Client: A tyrosine sits amid the strands of our site on the Ylxp-like protein from Heliobacteriaceae.

The target sequence is: MSVGYSEVSLRIHGVDSLKGKRRVLKSIVERLRGKFNISVAEVDQHDLWQASVIGLAVVSNDRTHIRQVLDAAVRQIEGSGEVDVVAVDTEVF

The starting nanobody is: EVQLVESGGGLVQPGGSLRLSCAASGRISSTNPMAWYRQAPGKGRELVAGIIFGGITFYADSVKGRFTISRDNAKNTLYLQMNSLRPEDTAVYYCVAGRSNSVRPLLRAVEDSLYWGQGTLVTVSS

In silico complex, binder last:
């Protein structure tokens, strides 16, 4: 059983408050959970309006499947239009 | 400030079982990552098992199938059920919690980003 973990650094557009940021992140998180069998949470930069770090976790016996799910999840985030993905750091354990 | 207090360690024969508990006090949420680390005499600390946001669990290869990590969010308590114990499981077991939801400090043992308990000794011996 392996664990895939990605930290995805985001720049968030068009928000001027933490409340606005949380609305954007909630939408992204809900779409990810609705499409993928993964665990998702904001893991850093909670106090910044225009930035966030999102943690993605998936457990599988298949390292290729782990990579495919994490890559697809990042593409889903990129497609939202409200954020830019600045960096992705992935580890499989 | 978070304090972690381990209990449940002791002397047990090979093949036996123990259940470790870690009571967490202070501000720690159900999404903070938590883990058990252990340190055998003369060895470095090693990750034994962890639990992270979404209830995802993971284990060192040496304990898979024998140990089970769990968390009671209502009691703010982390558990480690250890079955089929072997002499090589002898170690001081530490409860560990992250200061944020980020998992990386826990997986890489970044000590400044973690809360550590005092440890509980498990001895597996005939």
């Amino acid at each position: 059983m392996s664990v895939g973990y990605s930290e995805v650094s985001l720049r968030i557009h068009g928000v001027d408050s933490l409340k606005g940021k949380r609305r954007v992140l909630k939408s992204i998180v809900e779409r990810l959970r609705g499409k993928f069998n993964i665990s998702v949470a904001e893991v850093d930069q909670h106090d910044l309006w225009q930035a966030s770090v999102i943690g993605l976790a998936v457990v599988s016996n298949d390292r290729t499947h782990i990579r495919q799910v994490l890559d697809a999840a990042v593409r889903q985030i990129e497609g939202s239009g409200e954020v830019d993905v600045v960096a992705v750091d992935t580890e499989v354990f | 400030e978070v304090q972690l207090v381990e209990s449940g360690g002791g002397l047990v024969q090979p093949g036996g079982s123990l259940r470790l508990s870690c009571a967490a006090s202070g501000r720690i949420s159900s999404t903070n990552p938590m883990a058990w680390y252990r340190q055998a005499p003369g060895k470095g600390r090693e990750l034994v098992a962890g639990i992270i946001f979404g209830g995802i669990t993971f284990y060192a290869d040496s304990v898979k199938g024998r140990f089970t990590i769990s968390r009671d969010n209502a009691k703010n308590t982390l558990y480690l059920q250890m079955n089929s114990l072997r002499p090589e499981d002898t170690a001081v077991y530490y409860c560990v919690a992250g200061r944020s939801n980020s998992v990386r400090p826990l997986l890489r043992a970044v000590e400044d980003s973690l809360y550590w308990g005092q440890g509980t000794l498990v001895t597996v011996s005939s």

Consultant: That is target Tyr5, which the binder's CDR2 and CDR3 loops both reach. Every structure and effect on binding here is a computational prediction, not a measurement. Numbering runs sequentially along each chain, and all mutations are in the binder.

Client: Is tyrosine in place of Val103 an improvement over the starting design?

Consultant: No, it's a large predicted step backward. In CDR3, Val103 rests against target Tyr5 and makes a backbone hydrogen bond to it. The candidate cannot be placed confidently, perhaps because the ring needs too much room.

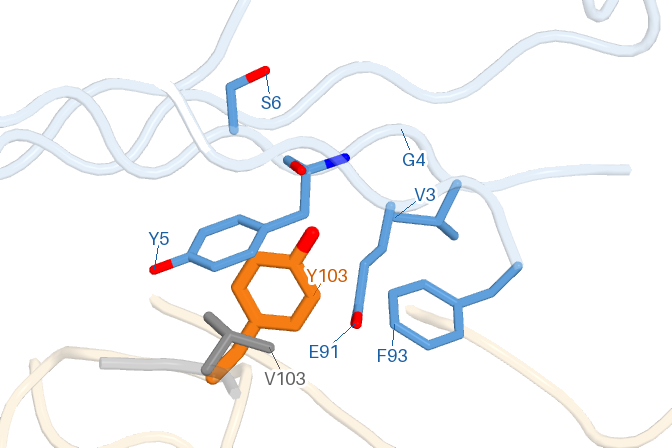
Tyrosine (orange) in place of Val103 (gray), overlaid on the earlier pose, with target residues including Tyr5 and Phe93 in blue. These views use one predicted model apiece and draw its polar contacts as dashes; the text goes by what most predictions agree on, which may be fewer bonds.

Client: How does valine in place of Ile52 alter recognition?

Consultant: Predicted recognition worsens. Ile52, in CDR2, only grazes target Ala57, which hardly explains why shortening it leaves the pose uncertain.

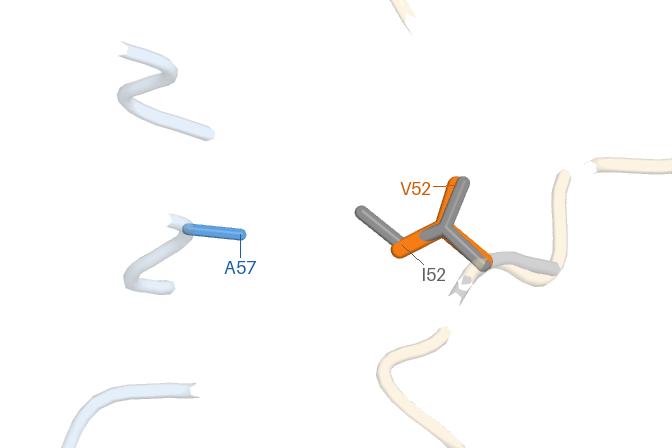
Valine in place of Ile52, with target Ala57.

Client: Would proline in place of Phe53, with tyrosine in place of Phe58, improve our hit?

Consultant: No, a major setback is predicted. In CDR2, Phe53 covers a patch including target Tyr5, Val40 and Gly55, while Phe58 meets target Val3. No reliable pose remains. Proline may distort the loop, but either mutation could be responsible.

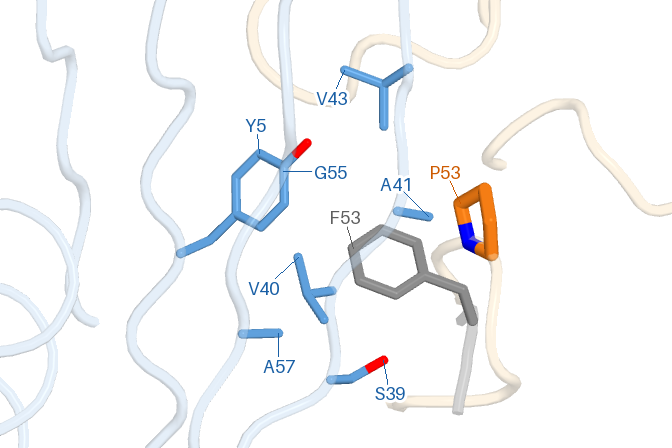
Proline in place of Phe53, with target Tyr5, Val40 and Gly55.

Client: Tell me whether serine in place of Thr57 leaves binding better or worse.

Consultant: Neither; predicted binding looks about equal. This CDR2 threonine skims target Val59, and serine skims target Val3 and Val59, so the methyl group seems dispensable. The starting design remains the running best.

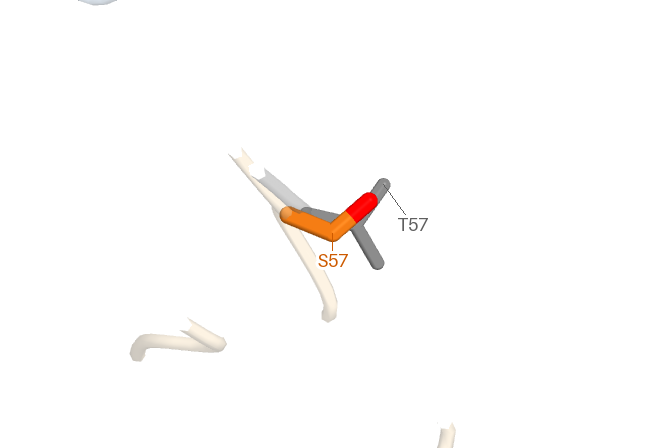
Serine in place of Thr57, with no target residue close enough to draw.

Client: With valine in place of Asn101 and asparagine in place of Arg104, does the binder hold on differently?

Consultant: Yes, it is expected to lose much of its hold. In CDR3, Asn101 hydrogen-bonds to the backbone of target Glu42, and Arg104 forms salt bridges with target Glu7 and Asp89. The candidate has no dependable pose; losing that charge is a plausible contributor.

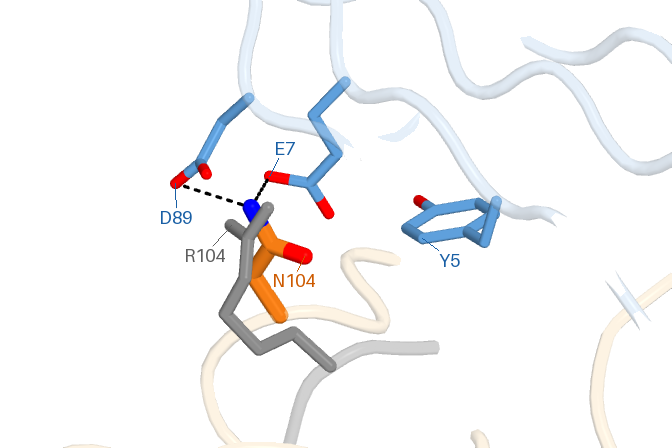
Asparagine in place of Arg104, with target Tyr5, Glu7 and Asp89.

Client: Is asparagine in place of Ile52, with tyrosine in place of Phe53, an improvement?

Consultant: No, it's a long step backward in the predictions. Both add polarity near target Ala57, where a largely nonpolar patch may resist it, though the new pose is too uncertain to say.

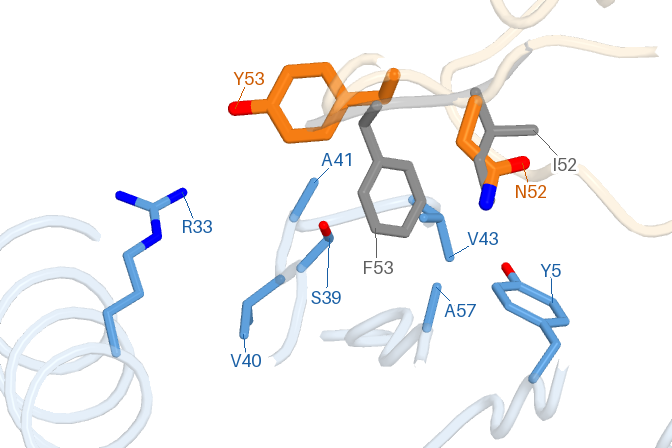
Asparagine and tyrosine in place of Ile52 and Phe53, overlaid on the earlier pose, with target Tyr5 and Ala57.

Client: How does tyrosine in place of Phe58, with aspartate in place of Ser100, alter recognition?

Consultant: Modelled recognition worsens, and no clear pose emerges. Phe58 lies against target Val3, and CDR3's Ser100 brushes target Val43. A hydroxyl or a charge may suit those greasy neighbours poorly.

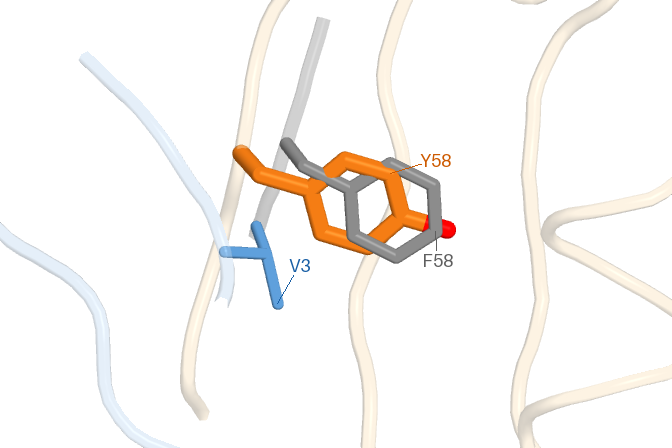
Tyrosine in place of Phe58, with target Val3.

Client: Would isoleucine in place of Phe58 improve our hit?

Consultant: Yes, a predicted improvement, and it becomes the running best. Isoleucine keeps target Val3 and adds target Phe93, suggesting that a branched chain fits there better than a ring. Binder Ile52 also gains target Tyr5, although CDR3 loses some hydrogen bonding.

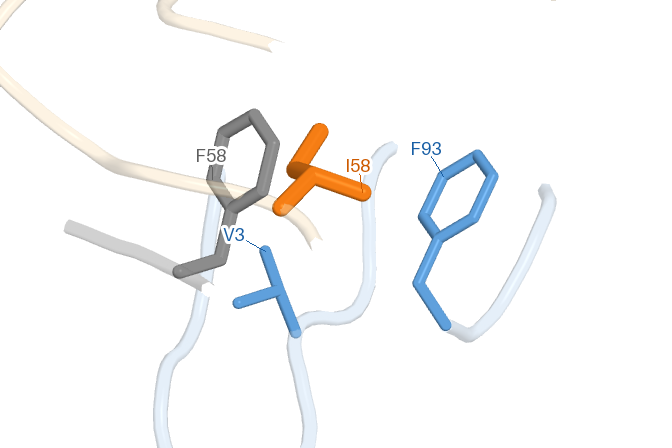
Isoleucine in place of Phe58, with target Val3 and Phe93.

Client: Is binding better or worse with proline in place of Thr57 and glycine in place of Asn101?

Consultant: Better, by prediction, so both carry forward. Position 57 still only grazes target Val3. Position 101 trades packing against target Val43 for a backbone-to-backbone hydrogen bond, while binder Ser100 and Ser102 gain hydrogen bonds to target Asp44 and Glu7, respectively. Glycine may let CDR3 settle, but proline could also contribute.

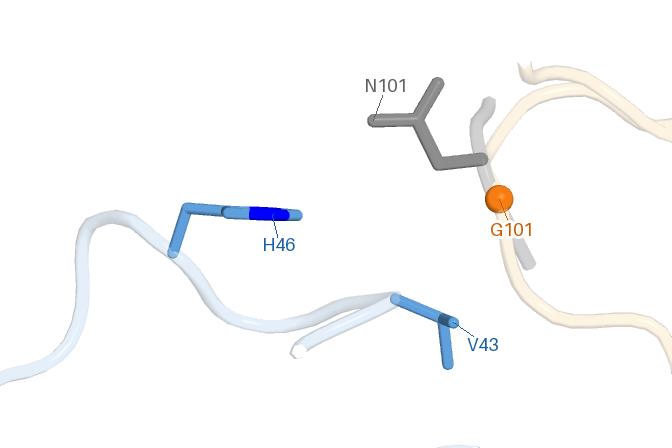
Glycine in place of Asn101, with target Val43 and His46.

Client: Does phenylalanine in place of Ile56 change the binder's hold?

Consultant: Yes, its predicted hold drops sharply. This CDR2 position keeps target Val3 and adds target Ser39, Ala57 and Val59. However, binder Ile58 loses target Val3, and framework Asp61 loses its salt bridge to target Arg63. The ring may displace its neighbours.

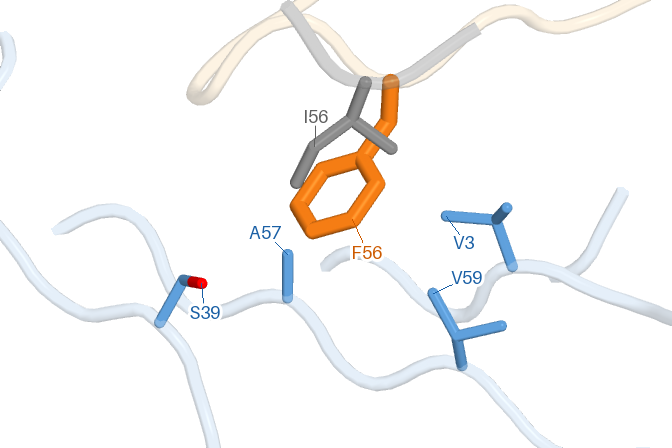
Phenylalanine in place of Ile56, with target Val3, Ser39, Ala57 and Val59.

Client: Is tryptophan in place of Phe53, with histidine in place of Arg104, an improvement over the running best?

Consultant: No, it's a big computed step backward, without a trustworthy pose. Tryptophan may crowd target Tyr5, and the shorter, mostly neutral histidine is unlikely to preserve arginine's salt bridges.

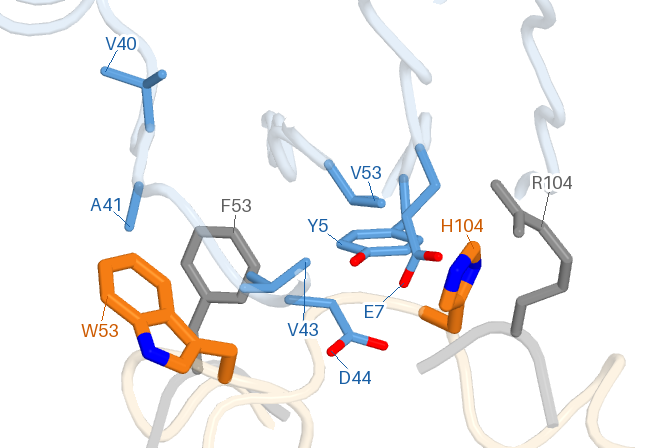
Tryptophan and histidine in place of Phe53 and Arg104, overlaid on the earlier pose, with target Tyr5 and Glu7.

Client: How does valine in place of Tyr59 alter recognition?

Consultant: Predicted recognition is essentially unchanged, and the running best stays. Either CDR2 side chain merely brushes target Phe93, so little seems at stake.

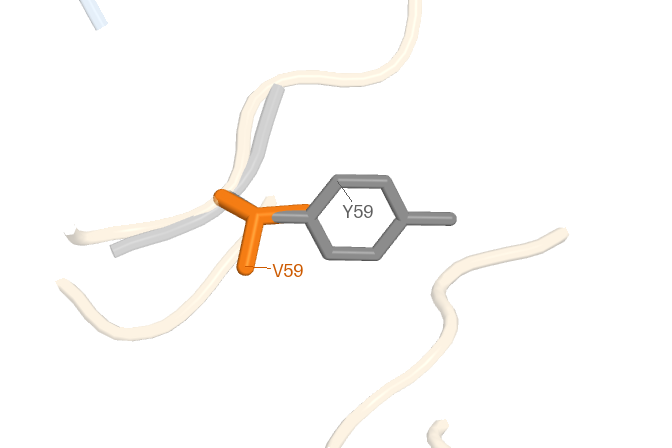
Valine in place of Tyr59, with no target residue close enough to draw.

Client: Would isoleucine in place of Phe53, with asparagine in place of Ser100, improve our hit?

Consultant: No, it's modelled as a lateral change and isn't kept. Isoleucine still covers target Tyr5 and Gly55, and asparagine preserves the hydrogen bond to target Asp44.

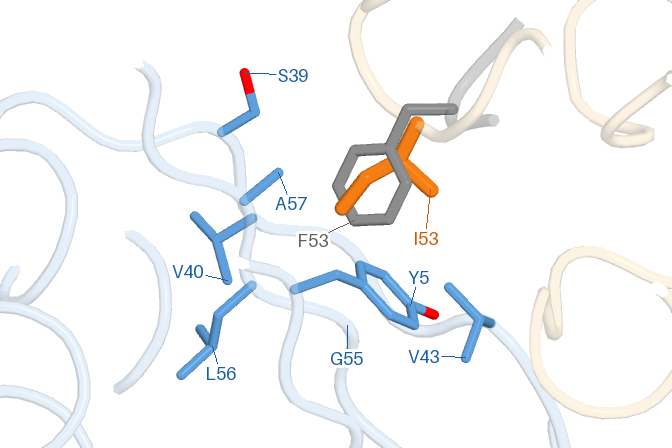
Isoleucine in place of Phe53, with target Tyr5, Gly55 and Ala57.

Client: Tell me whether valine in place of Phe53, with tryptophan in place of Ser102, leaves binding better or worse.

Consultant: Far worse, by prediction. Tryptophan keeps serine's contacts, but valine loses target Gly55 while retaining target Tyr5, and binder Ser100 lets go of target Asp44. Valine may be too short, though the effects aren't separable.

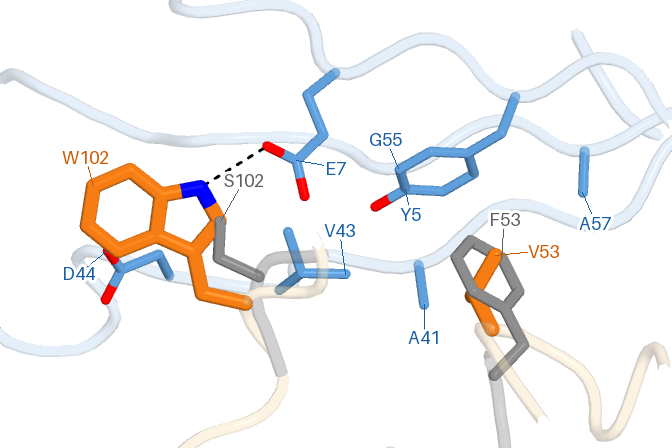
Valine and tryptophan in place of Phe53 and Ser102, with target Tyr5, Glu7 and Asp44.

Client: With isoleucine in place of Val103, does the binder hold on differently?

Consultant: Yes, it is predicted to lose hold. Isoleucine reaches target Phe93 as well as Tyr5, but binder Arg104 stops packing against target Asp89, and binder Arg108 loses its salt bridge there. Extra bulk may shift CDR3.

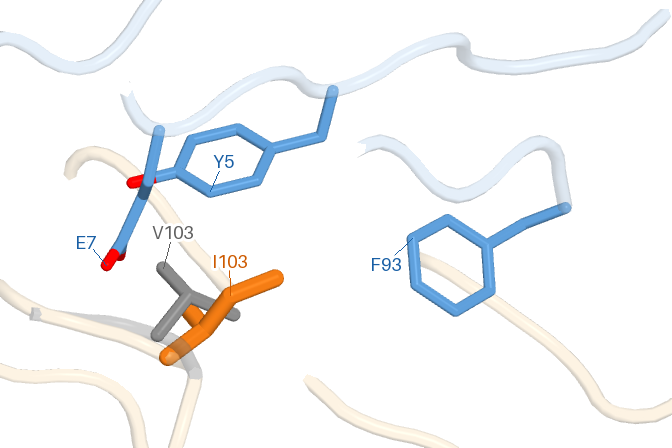
Isoleucine in place of Val103, with target Tyr5, Glu7 and Phe93.

Client: Is leucine in place of Phe53 an improvement?

Consultant: Yes, a large predicted improvement, making it the running best. Leucine keeps target Tyr5 and Gly55 and sheds the ring's other contacts. In the binder's framework, Leu47 now meets target Phe93, and Lys64 hydrogen-bonds to the backbone of target Met1. Leucine may let the whole binder seat better.

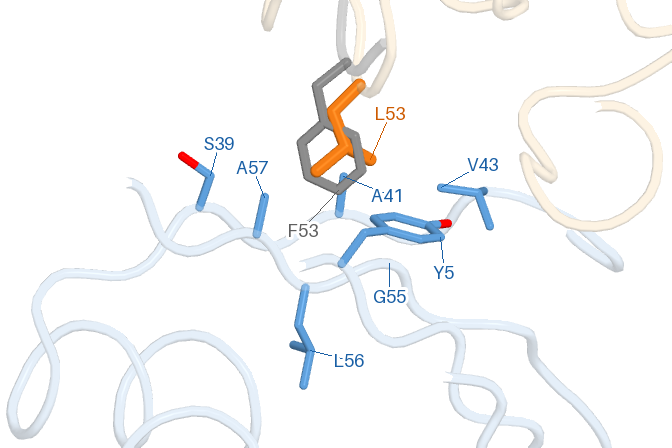
Leucine in place of Phe53, with target Tyr5 and Gly55.

Client: How does valine in place of Leu53, with tyrosine in place of Ser100, alter recognition?

Consultant: Computed recognition worsens greatly. Valine touches target Tyr5 but misses target Gly55, and tyrosine forfeits the hydrogen bond to target Asp44. Either loss could matter.

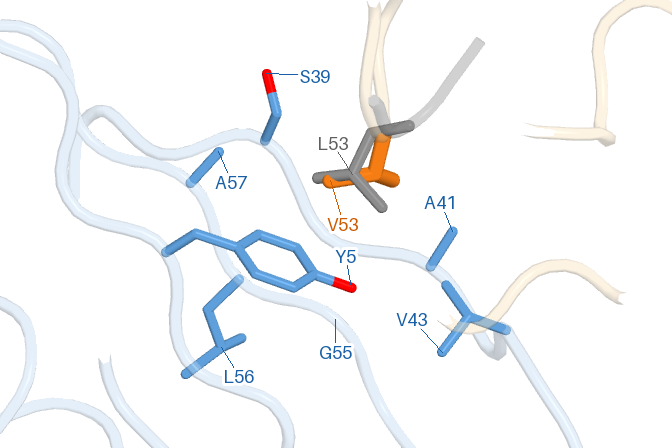
Valine in place of Leu53, with target Tyr5 and Gly55.

Client: Would arginine in place of Ile56, with phenylalanine in place of Tyr59, improve our hit?

Consultant: No, a severe setback is expected, with the pose unresolved. Tyr59 scarcely meets target Phe93, so the likelier cause is a charge where Ile56 lay against target Val3, though neither mutation is isolated.

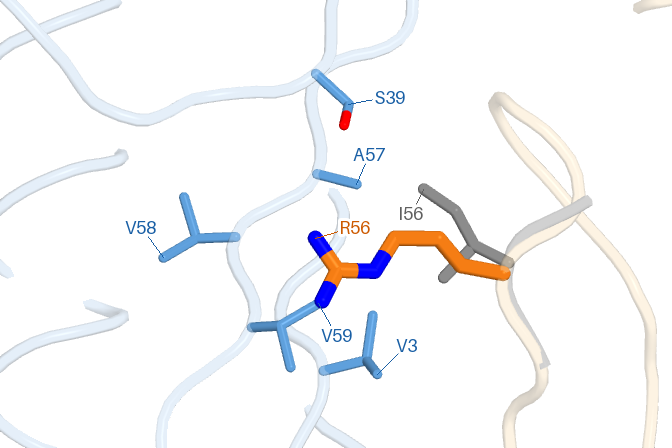
Arginine in place of Ile56, overlaid on the earlier pose, with target Val3, Ala57 and Val59.

Client: Which design is best overall?

Consultant: The one carrying Leu53, Pro57, Ile58 and Gly101. It is predicted to bind far better than the start, with a confidently modelled interface.

Its sequence is: EVQLVESGGGLVQPGGSLRLSCAASGRISSTNPMAWYRQAPGKGRELVAGIILGGIPIYADSVKGRFTISRDNAKNTLYLQMNSLRPEDTAVYYCVAGRSGSVRPLLRAVEDSLYWGQGTLVTVSS

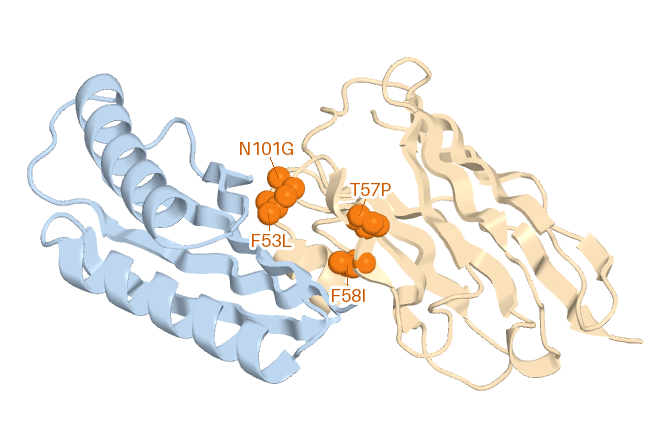
The final complex, with the target pale blue, the binder pale orange and the changed side chains as orange spheres.

Client: What does this target want from a binder?

Consultant: The predictions favor medium-sized aliphatic side chains in CDR2: Ile52 and Leu53 against target Tyr5, and Ile56 and Ile58 against target Val3, with Ile58 also reaching target Phe93. In CDR3, they favor compact Val103 beside target Tyr5, backbone pairing from Gly101 and Ser102 to target Val43, and a small hydrogen-bonding residue at 100 for target Asp44. Positive charge completes the fit, with binder Arg104 facing target Glu7 and Asp89, and binder Arg108 also pairing with that aspartate.

Binder positions 57 and 59 look tolerant. The predictions disfavor enlarging 56 or 103, even when that adds contacts, and shortening 52. Less certainly, since these mutations come paired with others, they disfavor losing Arg104, putting charge at 56, or placing proline, valine, tyrosine or tryptophan at 53.